Researcher: The target is a DUF306 domain-containing protein from a Gammaproteobacteria bacterium: MIRYFCFSLLLFFCLNINASSLSNKSIICSTNKFTVKGGFVFTSDNTLDRYNILLNLDTGKQYIKKSSHCYTLINNEYAITEKSIDKGCGKPNSYIDSNSLEYMMLFDEYMLSANCSLFDGDLIEAINNSLIK

The starting nanobody, numbered sequentially along its chain, is: QVQLQESGGGLVQAGGSLRLSCAASAALDSNVVVGWYRQAPGKERAAAAAAGGGGGTYAADSVKGRFTISRDNAKNTVYLQMNSLKPEDTAVYYCAAQPEGGLGFEYWGQGTQVTVSS

Predicted complex (target, then binder):
Amino acid sequence: MIRYFCFSLLLFFCLNINASSLSNKSIICSTNKFTVKGGFVFTSDNTLDRYNILLNLDTGKQYIKKSSHCYTLINNEYAITEKSIDKGCGKPNSYIDSNSLEYMMLFDEYMLSANCSLFDGDLIEAINNSLIK
Amino acid sequence: QVQLQESGGGLVQAGGSLRLSCAASAALDSNVVVGWYRQAPGKERAAAAAAGGGGGTYAADSVKGRFTISRDNAKNTVYLQMNSLKPEDTAVYYCAAQPEGGLGFEYWGQGTQVTVSS
Repeated sequence: MIRYFCFSLLLFFCLNINASSLSNKSIICSTNKFTVKGGFVFTSDNTLDRYNILLNLDTGKQYIKKSSHCYTLINNEYAITEKSIDKGCGKPNSYIDSNSLEYMMLFDEYMLSANCSLFDGDLIEAINNSLIK
Repeated sequence: QVQLQESGGGLVQAGGSLRLSCAASAALDSNVVVGWYRQAPGKERAAAAAAGGGGGTYAADSVKGRFTISRDNAKNTVYLQMNSLKPEDTAVYYCAAQPEGGLGFEYWGQGTQVTVSS
């Protein structure tokens, strides 16, 4: 973790350089006019929880699935691993632009995208309120 | 971006049939769930039918036995066969796709109107 940058000299106070602007924050993500919302909680400087909306084929009801992943800030993007932490993280397959908060996910030959924004509140409650019942 | 285009909607008398099609610009095989949602005037959008890549299907109780979803993965097309139509089936029908690992249903069609006259 690189949270401080010191300019040397014995009388020097280190400048605070944040390694991640989203640590301990949440973002909520949406698409076009039929907003299917998911989101992320950045749990540390290198881990996050992803909240997906899935469809239960037995009941036809949507539900929220949480999975925890590694991420790294690379080239102004939060690169999120395909595998969850308990599976060893592995290679990234999705990205959040650190400036625009545009989410992009690579799935085979597909490019999935969503627009995300900082969210101050109960993310799970907000996503639950958007489910198609 | 994957695009979904619905077709086959229209006006039909009660007791009639319609077949909706959803053509995708890219493959819908394996790990993609495709659903048909409908929204009647003044009501919330609700799932009508859905099909998983592995052959599992869902149909809402209100349409079970009357609506059948099927997939032609070679044509990247999903069909909704709608039989014994009733006035309460009047709605805009939307095709939607959810790739595995995505944030939910991330591809939606523009909708096709189905109107069932009594």

Modeller: Every structure and effect on binding here is a computational prediction, not a measurement.

Researcher: The first variant combines A26Y, G52Y, Y58V and Q98M. On the target, A26 meets Y110, G52 grazes L57, Y58 covers L57, T59 and G60, and Q98 touches L54 and hydrogen-bonds to I53's backbone. Would binding rise or fall?

Modeller: It is predicted to fall, so the starting design remains the template, the best so far. No reliable pose emerges, though valine may cover that target loop less well than tyrosine.

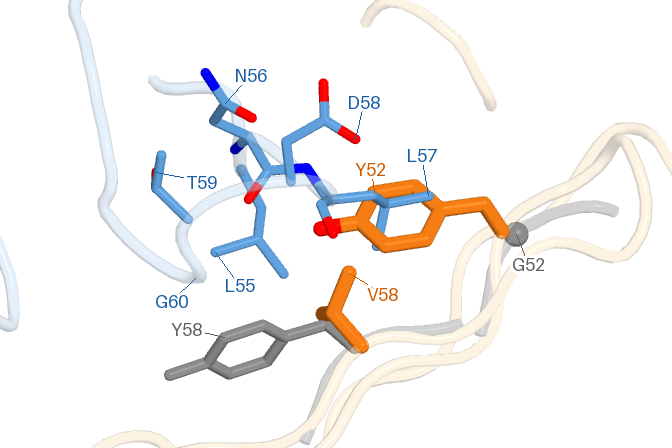
Y58V and G52Y are overlaid on the earlier pose near target L57 and T59, with old side chains gray, new ones orange and target residues blue. Dashes in these pictures mark polar contacts in a single prediction; the discussion ignores those that don't recur across predictions.

Researcher: Binder A50 brushes target L55 and L57, and G102's backbone hydrogen-bonds to target N52. Would A50V with G102T tighten or loosen the grip?

Modeller: Loosen it, by prediction. The placement is uncertain, but threonine might restrict a CDR3 bend that glycine allows.

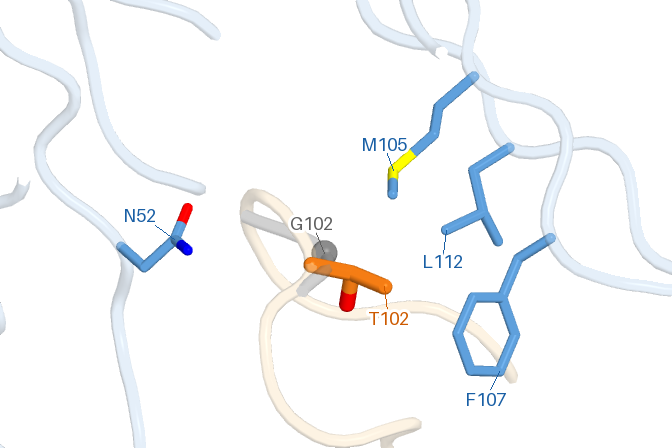
G102T is shown with target N52 and M105.

Researcher: Binder L103 nestles among target C29, F40, R50 and Y103, while F105 rests on target L55. Does L103W with F105E gain or lose affinity?

Modeller: It loses predicted affinity and has no dependable pose. Tryptophan may crowd the pocket, or glutamate may bring charge against a nonpolar surface.

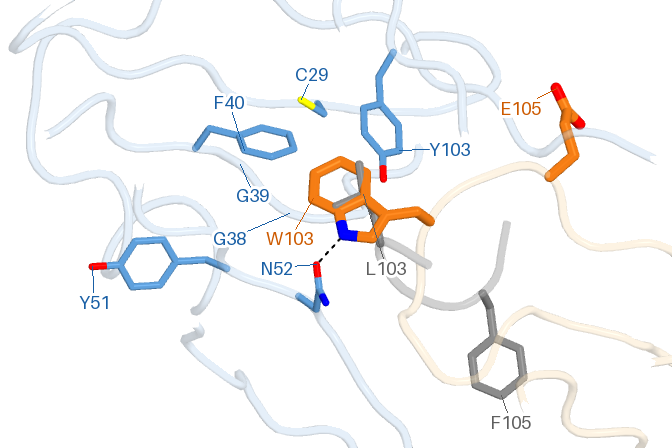
L103W and F105E are shown with target C29, F40 and Y103.

Researcher: Binder A27 makes a backbone hydrogen bond to target Y110, and G52 skims target L57. Would A27T with G52L raise or lower binding?

Modeller: Lower it, the model suggests. Without a trustworthy structure, the cause stays open.

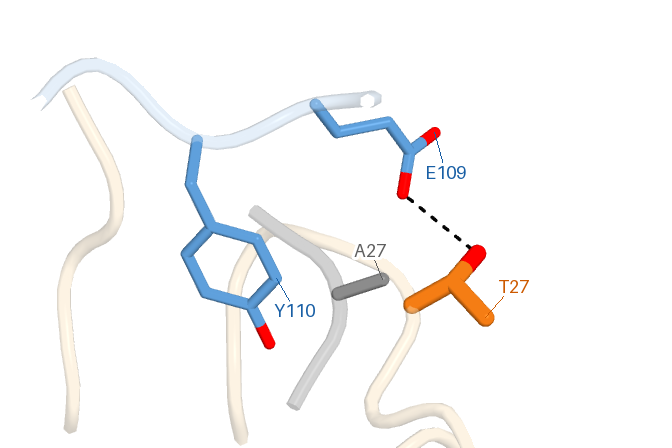
A27T appears beside target E109 and Y110.

Researcher: A26Y, A50I, Y58D and G102T change residues facing target Y110, L55, the L57 loop and N52, respectively. Is the grip tighter or looser?

Modeller: Looser, as modelled, with the contacts unresolved. Aspartate at 58 might be repelled by target D58, but its effect isn't isolated.

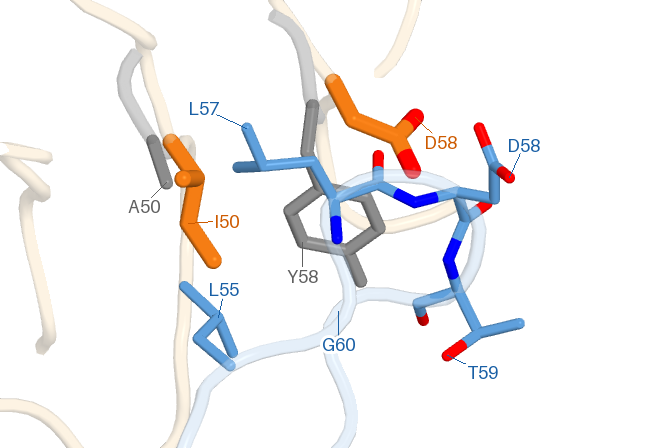
Y58D and A50I are overlaid on the earlier pose near target L55, L57 and D58.

Researcher: Binder G56 just reaches target L57, and G101's backbone hydrogen-bonds to target N52. Does G56Y with G101A gain or lose affinity?

Modeller: It is expected to lose affinity. No clear pose forms; possibly one glycine provides room or flexibility this template needs.

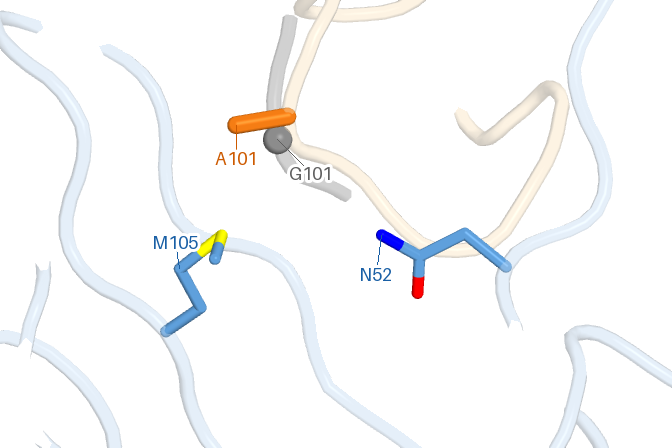
G101A appears with target N52 and M105.

Researcher: Take G56T, L103F, F105P and E106Y, whose original residues meet target L57, the F40 pocket, L55 and L112, respectively. Does binding rise or fall?

Modeller: Predicted binding falls, and the docking is uncertain. Proline could distort CDR3, since it constrains the backbone and removes a hydrogen-bond donor.

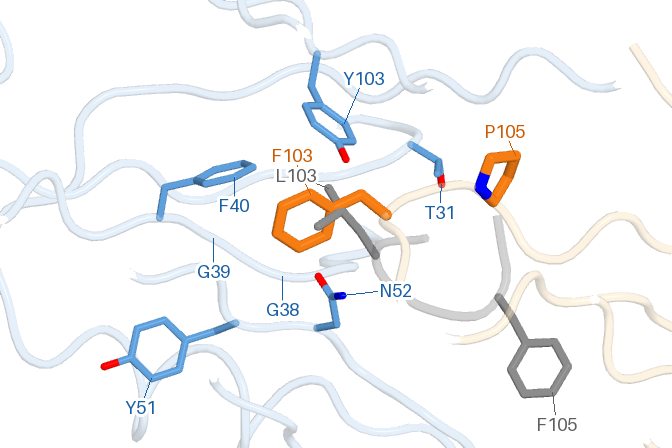
L103F and F105P are shown with target T31, F40 and Y103.

Researcher: Binder T57 and Y58 adjoin target L57, G101 bonds to target N52, and F105 touches target L55. Would T57E, Y58W, G101Y and F105Y tighten or loosen the grip?

Modeller: Loosen it, in the prediction, leaving no credible pose. Keeping 58 and 105 aromatic apparently isn't enough in this combination.

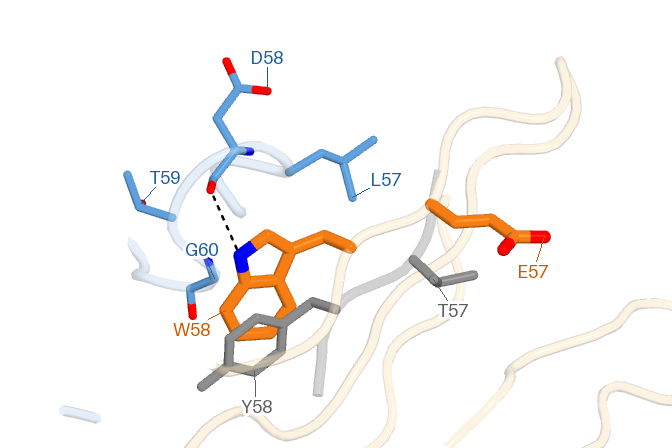
Y58W and T57E appear beside target L57 through G60.

Researcher: Binder Y107 touches target L112 and hydrogen-bonds to M111's backbone; binder Y58, Q98 and G101 meet target L57, I53 and N52. Do Y58S, Q98A, G101D and Y107L gain or lose affinity?

Modeller: They lose computed affinity. The new contacts are unclear, but alanine and leucine cannot make the old side-chain hydrogen bonds, which may contribute.

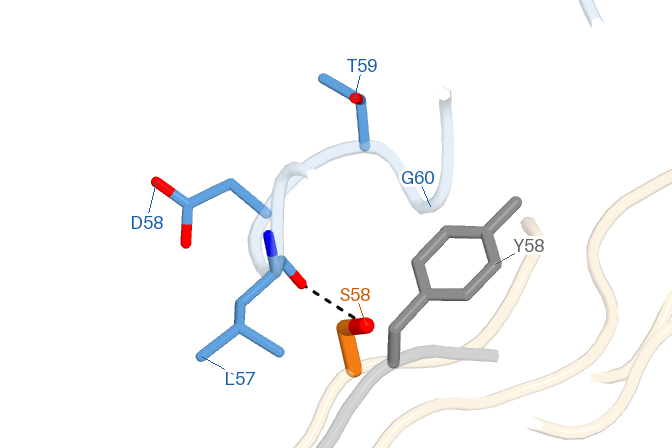
Y58S is shown with target L57, T59 and G60.

Researcher: Binder G104 lightly contacts target V36 and I53. Would G104S raise or lower binding alongside Y58R, Q98G and G102S, at the positions facing target L57, I53 and N52?

Modeller: Lower it, by prediction. With no settled pose, I can only suggest that moving glycines around alters CDR3's shape.

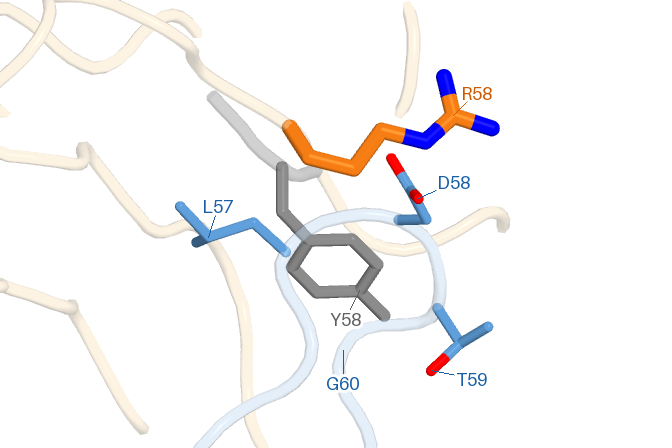
Y58R is overlaid on the earlier pose near target L57 and D58.

Researcher: A26G, A51Q, Q98K and F105L replace residues touching target Y110, L57 (faintly), L54 and L55, respectively. Tighter or looser?

Modeller: The modelled grip loosens, without a convincing pose. Lysine may substitute poorly for glutamine beside nonpolar target L54, though any of the edits could contribute.

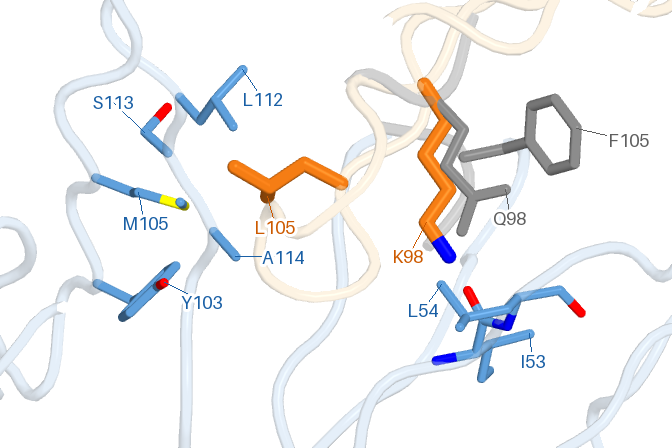
F105L and Q98K are overlaid on the earlier pose near target I53, L54 and L112.

Researcher: Binder A27 has its backbone bond to target Y110, and E106 lies against target L112. Does A27N with E106Q gain or lose affinity?

Modeller: It gains predicted affinity and becomes the template. N27 only brushes target F107 and D108, while Q106 hydrogen-bonds to target S113's backbone. Glutamine can donate a hydrogen bond where glutamate cannot, a plausible benefit, though the edits aren't separated.

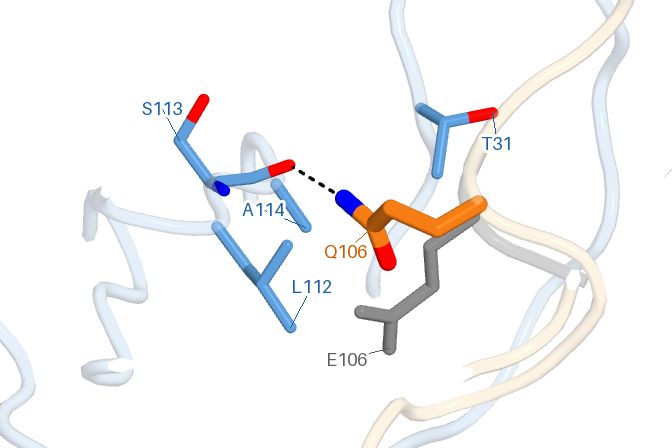
E106Q appears with target L112 and S113.

Researcher: Binder G101 now skims target R50, N52, Y103 and M105, and A50 grazes target L55 and L57. Would A50Y with G101F raise or lower binding?

Modeller: Lower it sharply, the model predicts. No reliable pose results; perhaps this template cannot accommodate both rings.

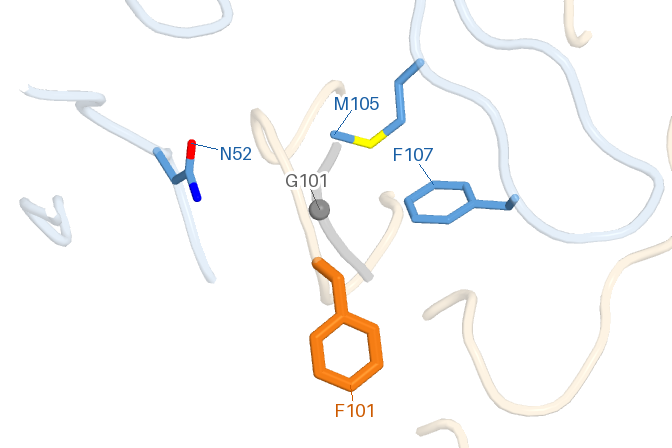
G101F is shown with target N52, M105 and F107.

Researcher: Binder V33 has marginal contact with target L55, as G56 does with target L57. Would V33I with G56S tighten or loosen the grip?

Modeller: Tighten it greatly, by prediction, so both edits join the template. I33 lightly contacts both leucines, and S56 still only grazes L57. The pose shifts: binder Q1 hydrogen-bonds to target S113, binder V2 and Y94 reach target L112 and K33, and binder L103 leaves its pocket. Local contacts hardly explain so large a gain, so the repositioning may matter.

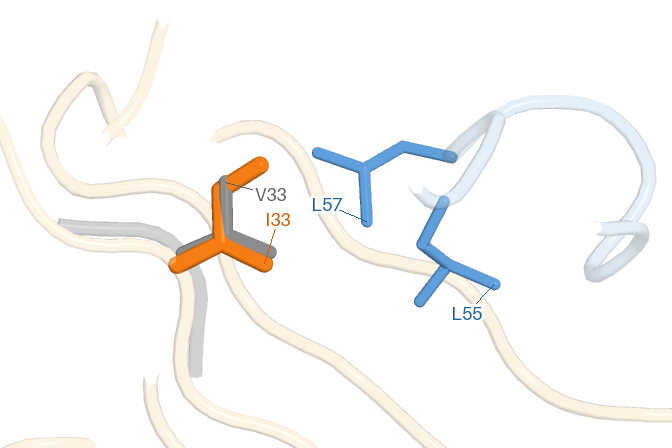
V33I appears beside target L55 and L57.

Researcher: Binder L103 now rests on target M105, while binder F105 occupies the pocket, contacting target residues including C29, F40, N52 and Y103. Does L103F with F105L gain or lose affinity?

Modeller: It loses a great deal of predicted affinity. The pose moves, F103 takes the pocket, and L105 scarcely reaches target V36. Binder V2 and Y94 lose their new contacts, so filling the pocket this way may cost packing elsewhere.

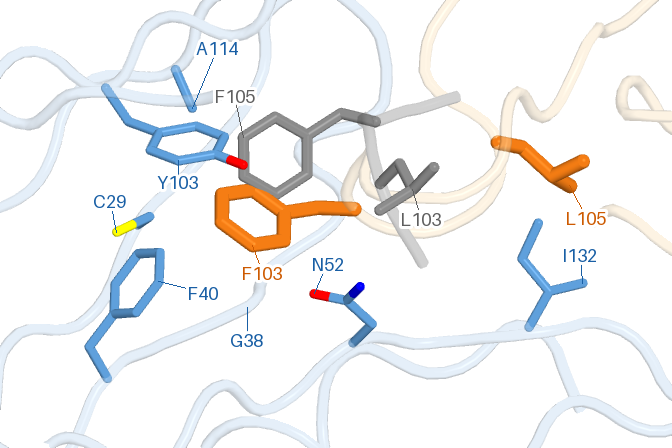
F105L and L103F are shown near target C29, F40 and Y103, with the old binder overlaid on the new pose.

Researcher: Binder D29 sits near like-charged target D108, A50 brushes target L55 and L57, G101's backbone bonds to target K65, and F105 fills the pocket. Would D29I, A50Y, G101F and F105L raise or lower binding?

Modeller: Raise it, according to the model, making this the template. I29 packs against target F107 and Y110, and F101 against those plus M105 and L112. Y50 covers target L55, L57 and G60, while L105 meets target S30, T31, V36 and K37.

The pose shifts, returning binder L103 to the pocket and bringing CDR1 against target E109, though binder V2, V32 and R45 lose contacts. Removing charge repulsion and covering nonpolar surface probably help. The other three edits all appeared in losing variants, so context seems important, but D29I is never isolated.

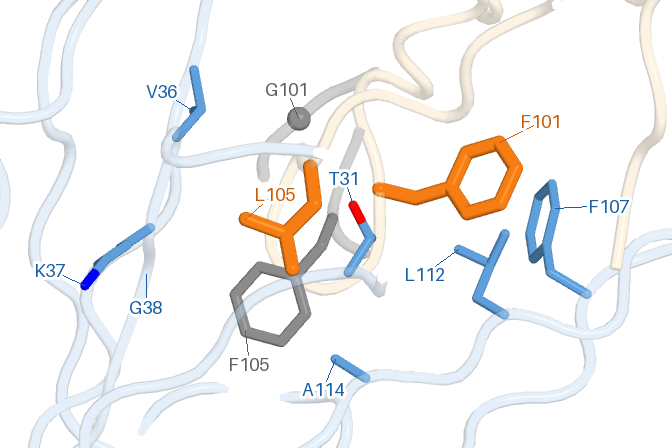
F105L and G101F are shown with target T31, V36, F107 and L112.

Researcher: Binder I29 and F101 share target F107 and Y110, G102 skims target N52, and L103 fills the pocket while bonding backbone to backbone with target I53. Would I29F, F101P, G102Y and L103P tighten or loosen the grip?

Modeller: Loosen it severely, as computed, with no dependable placement. Proline at 103 could disrupt both pocket packing and backbone pairing, and losing the ring at 101 may compound that.

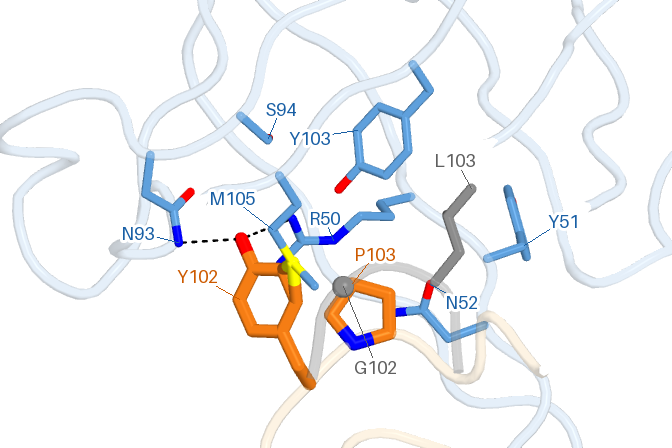
L103P and G102Y appear with target R50, N52 and Y103.

Researcher: Binder I33 and Y50 press on target L55 and L57, F101 covers the target's F107 patch, and G102 grazes target N52. Do I33P, Y50W, F101L and G102E gain or lose affinity?

Modeller: Predicted affinity drops steeply, and the pose is unresolved. Proline may disturb the backbone at 33, or the other replacements may fit poorly.

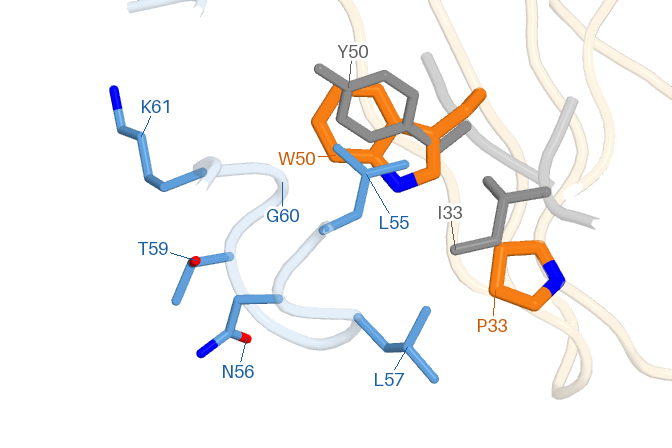
Y50W and I33P appear beside target L55, L57 and G60.

Researcher: Which design is best overall?

Modeller: The one carrying A27N, D29I, V33I, A50Y, G56S, G101F, F105L and E106Q, which has a confidently modelled interface and far better predicted binding than the start: QVQLQESGGGLVQAGGSLRLSCAASANLISNVIVGWYRQAPGKERAAAAYAGGGGSTYAADSVKGRFTISRDNAKNTVYLQMNSLKPEDTAVYYCAAQPEFGLGLQYWGQGTQVTVSS

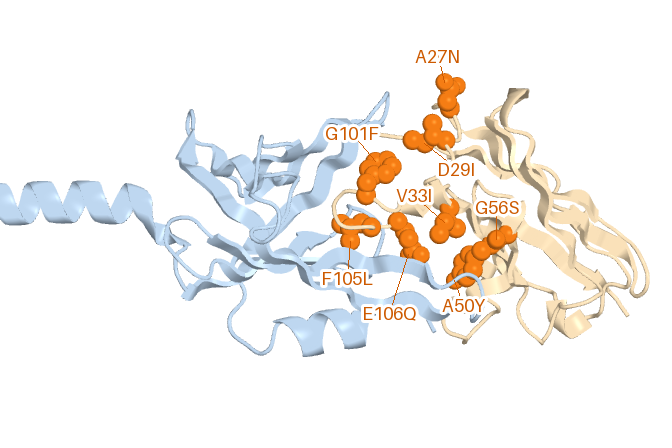
The final complex shows the target in pale blue, the binder in pale orange and side chains changed from the start as orange spheres.

Researcher: What does this target want from a binder?

Modeller: The predictions favor nonpolar coverage of three target areas. The F107 and Y110 patch takes binder I29 and aromatic F101. The L55 to G60 stretch takes binder I33, Y50, small S56 and Y58. The C29 and F40 pocket takes binder L103, with L105 packing nearby. Around these, binder Q1, N27, Q98, Q106 and Y107 supply hydrogen bonds to target S113, E109, Q62 and T31.

They lean against an acidic residue near target D108, prolines at binder 33, 101, 103 or 105, and replacing binder Y58, Q98, G102 or L103. All of this comes from combined edits, and a side chain that appears in a losing variant can still suit another pose.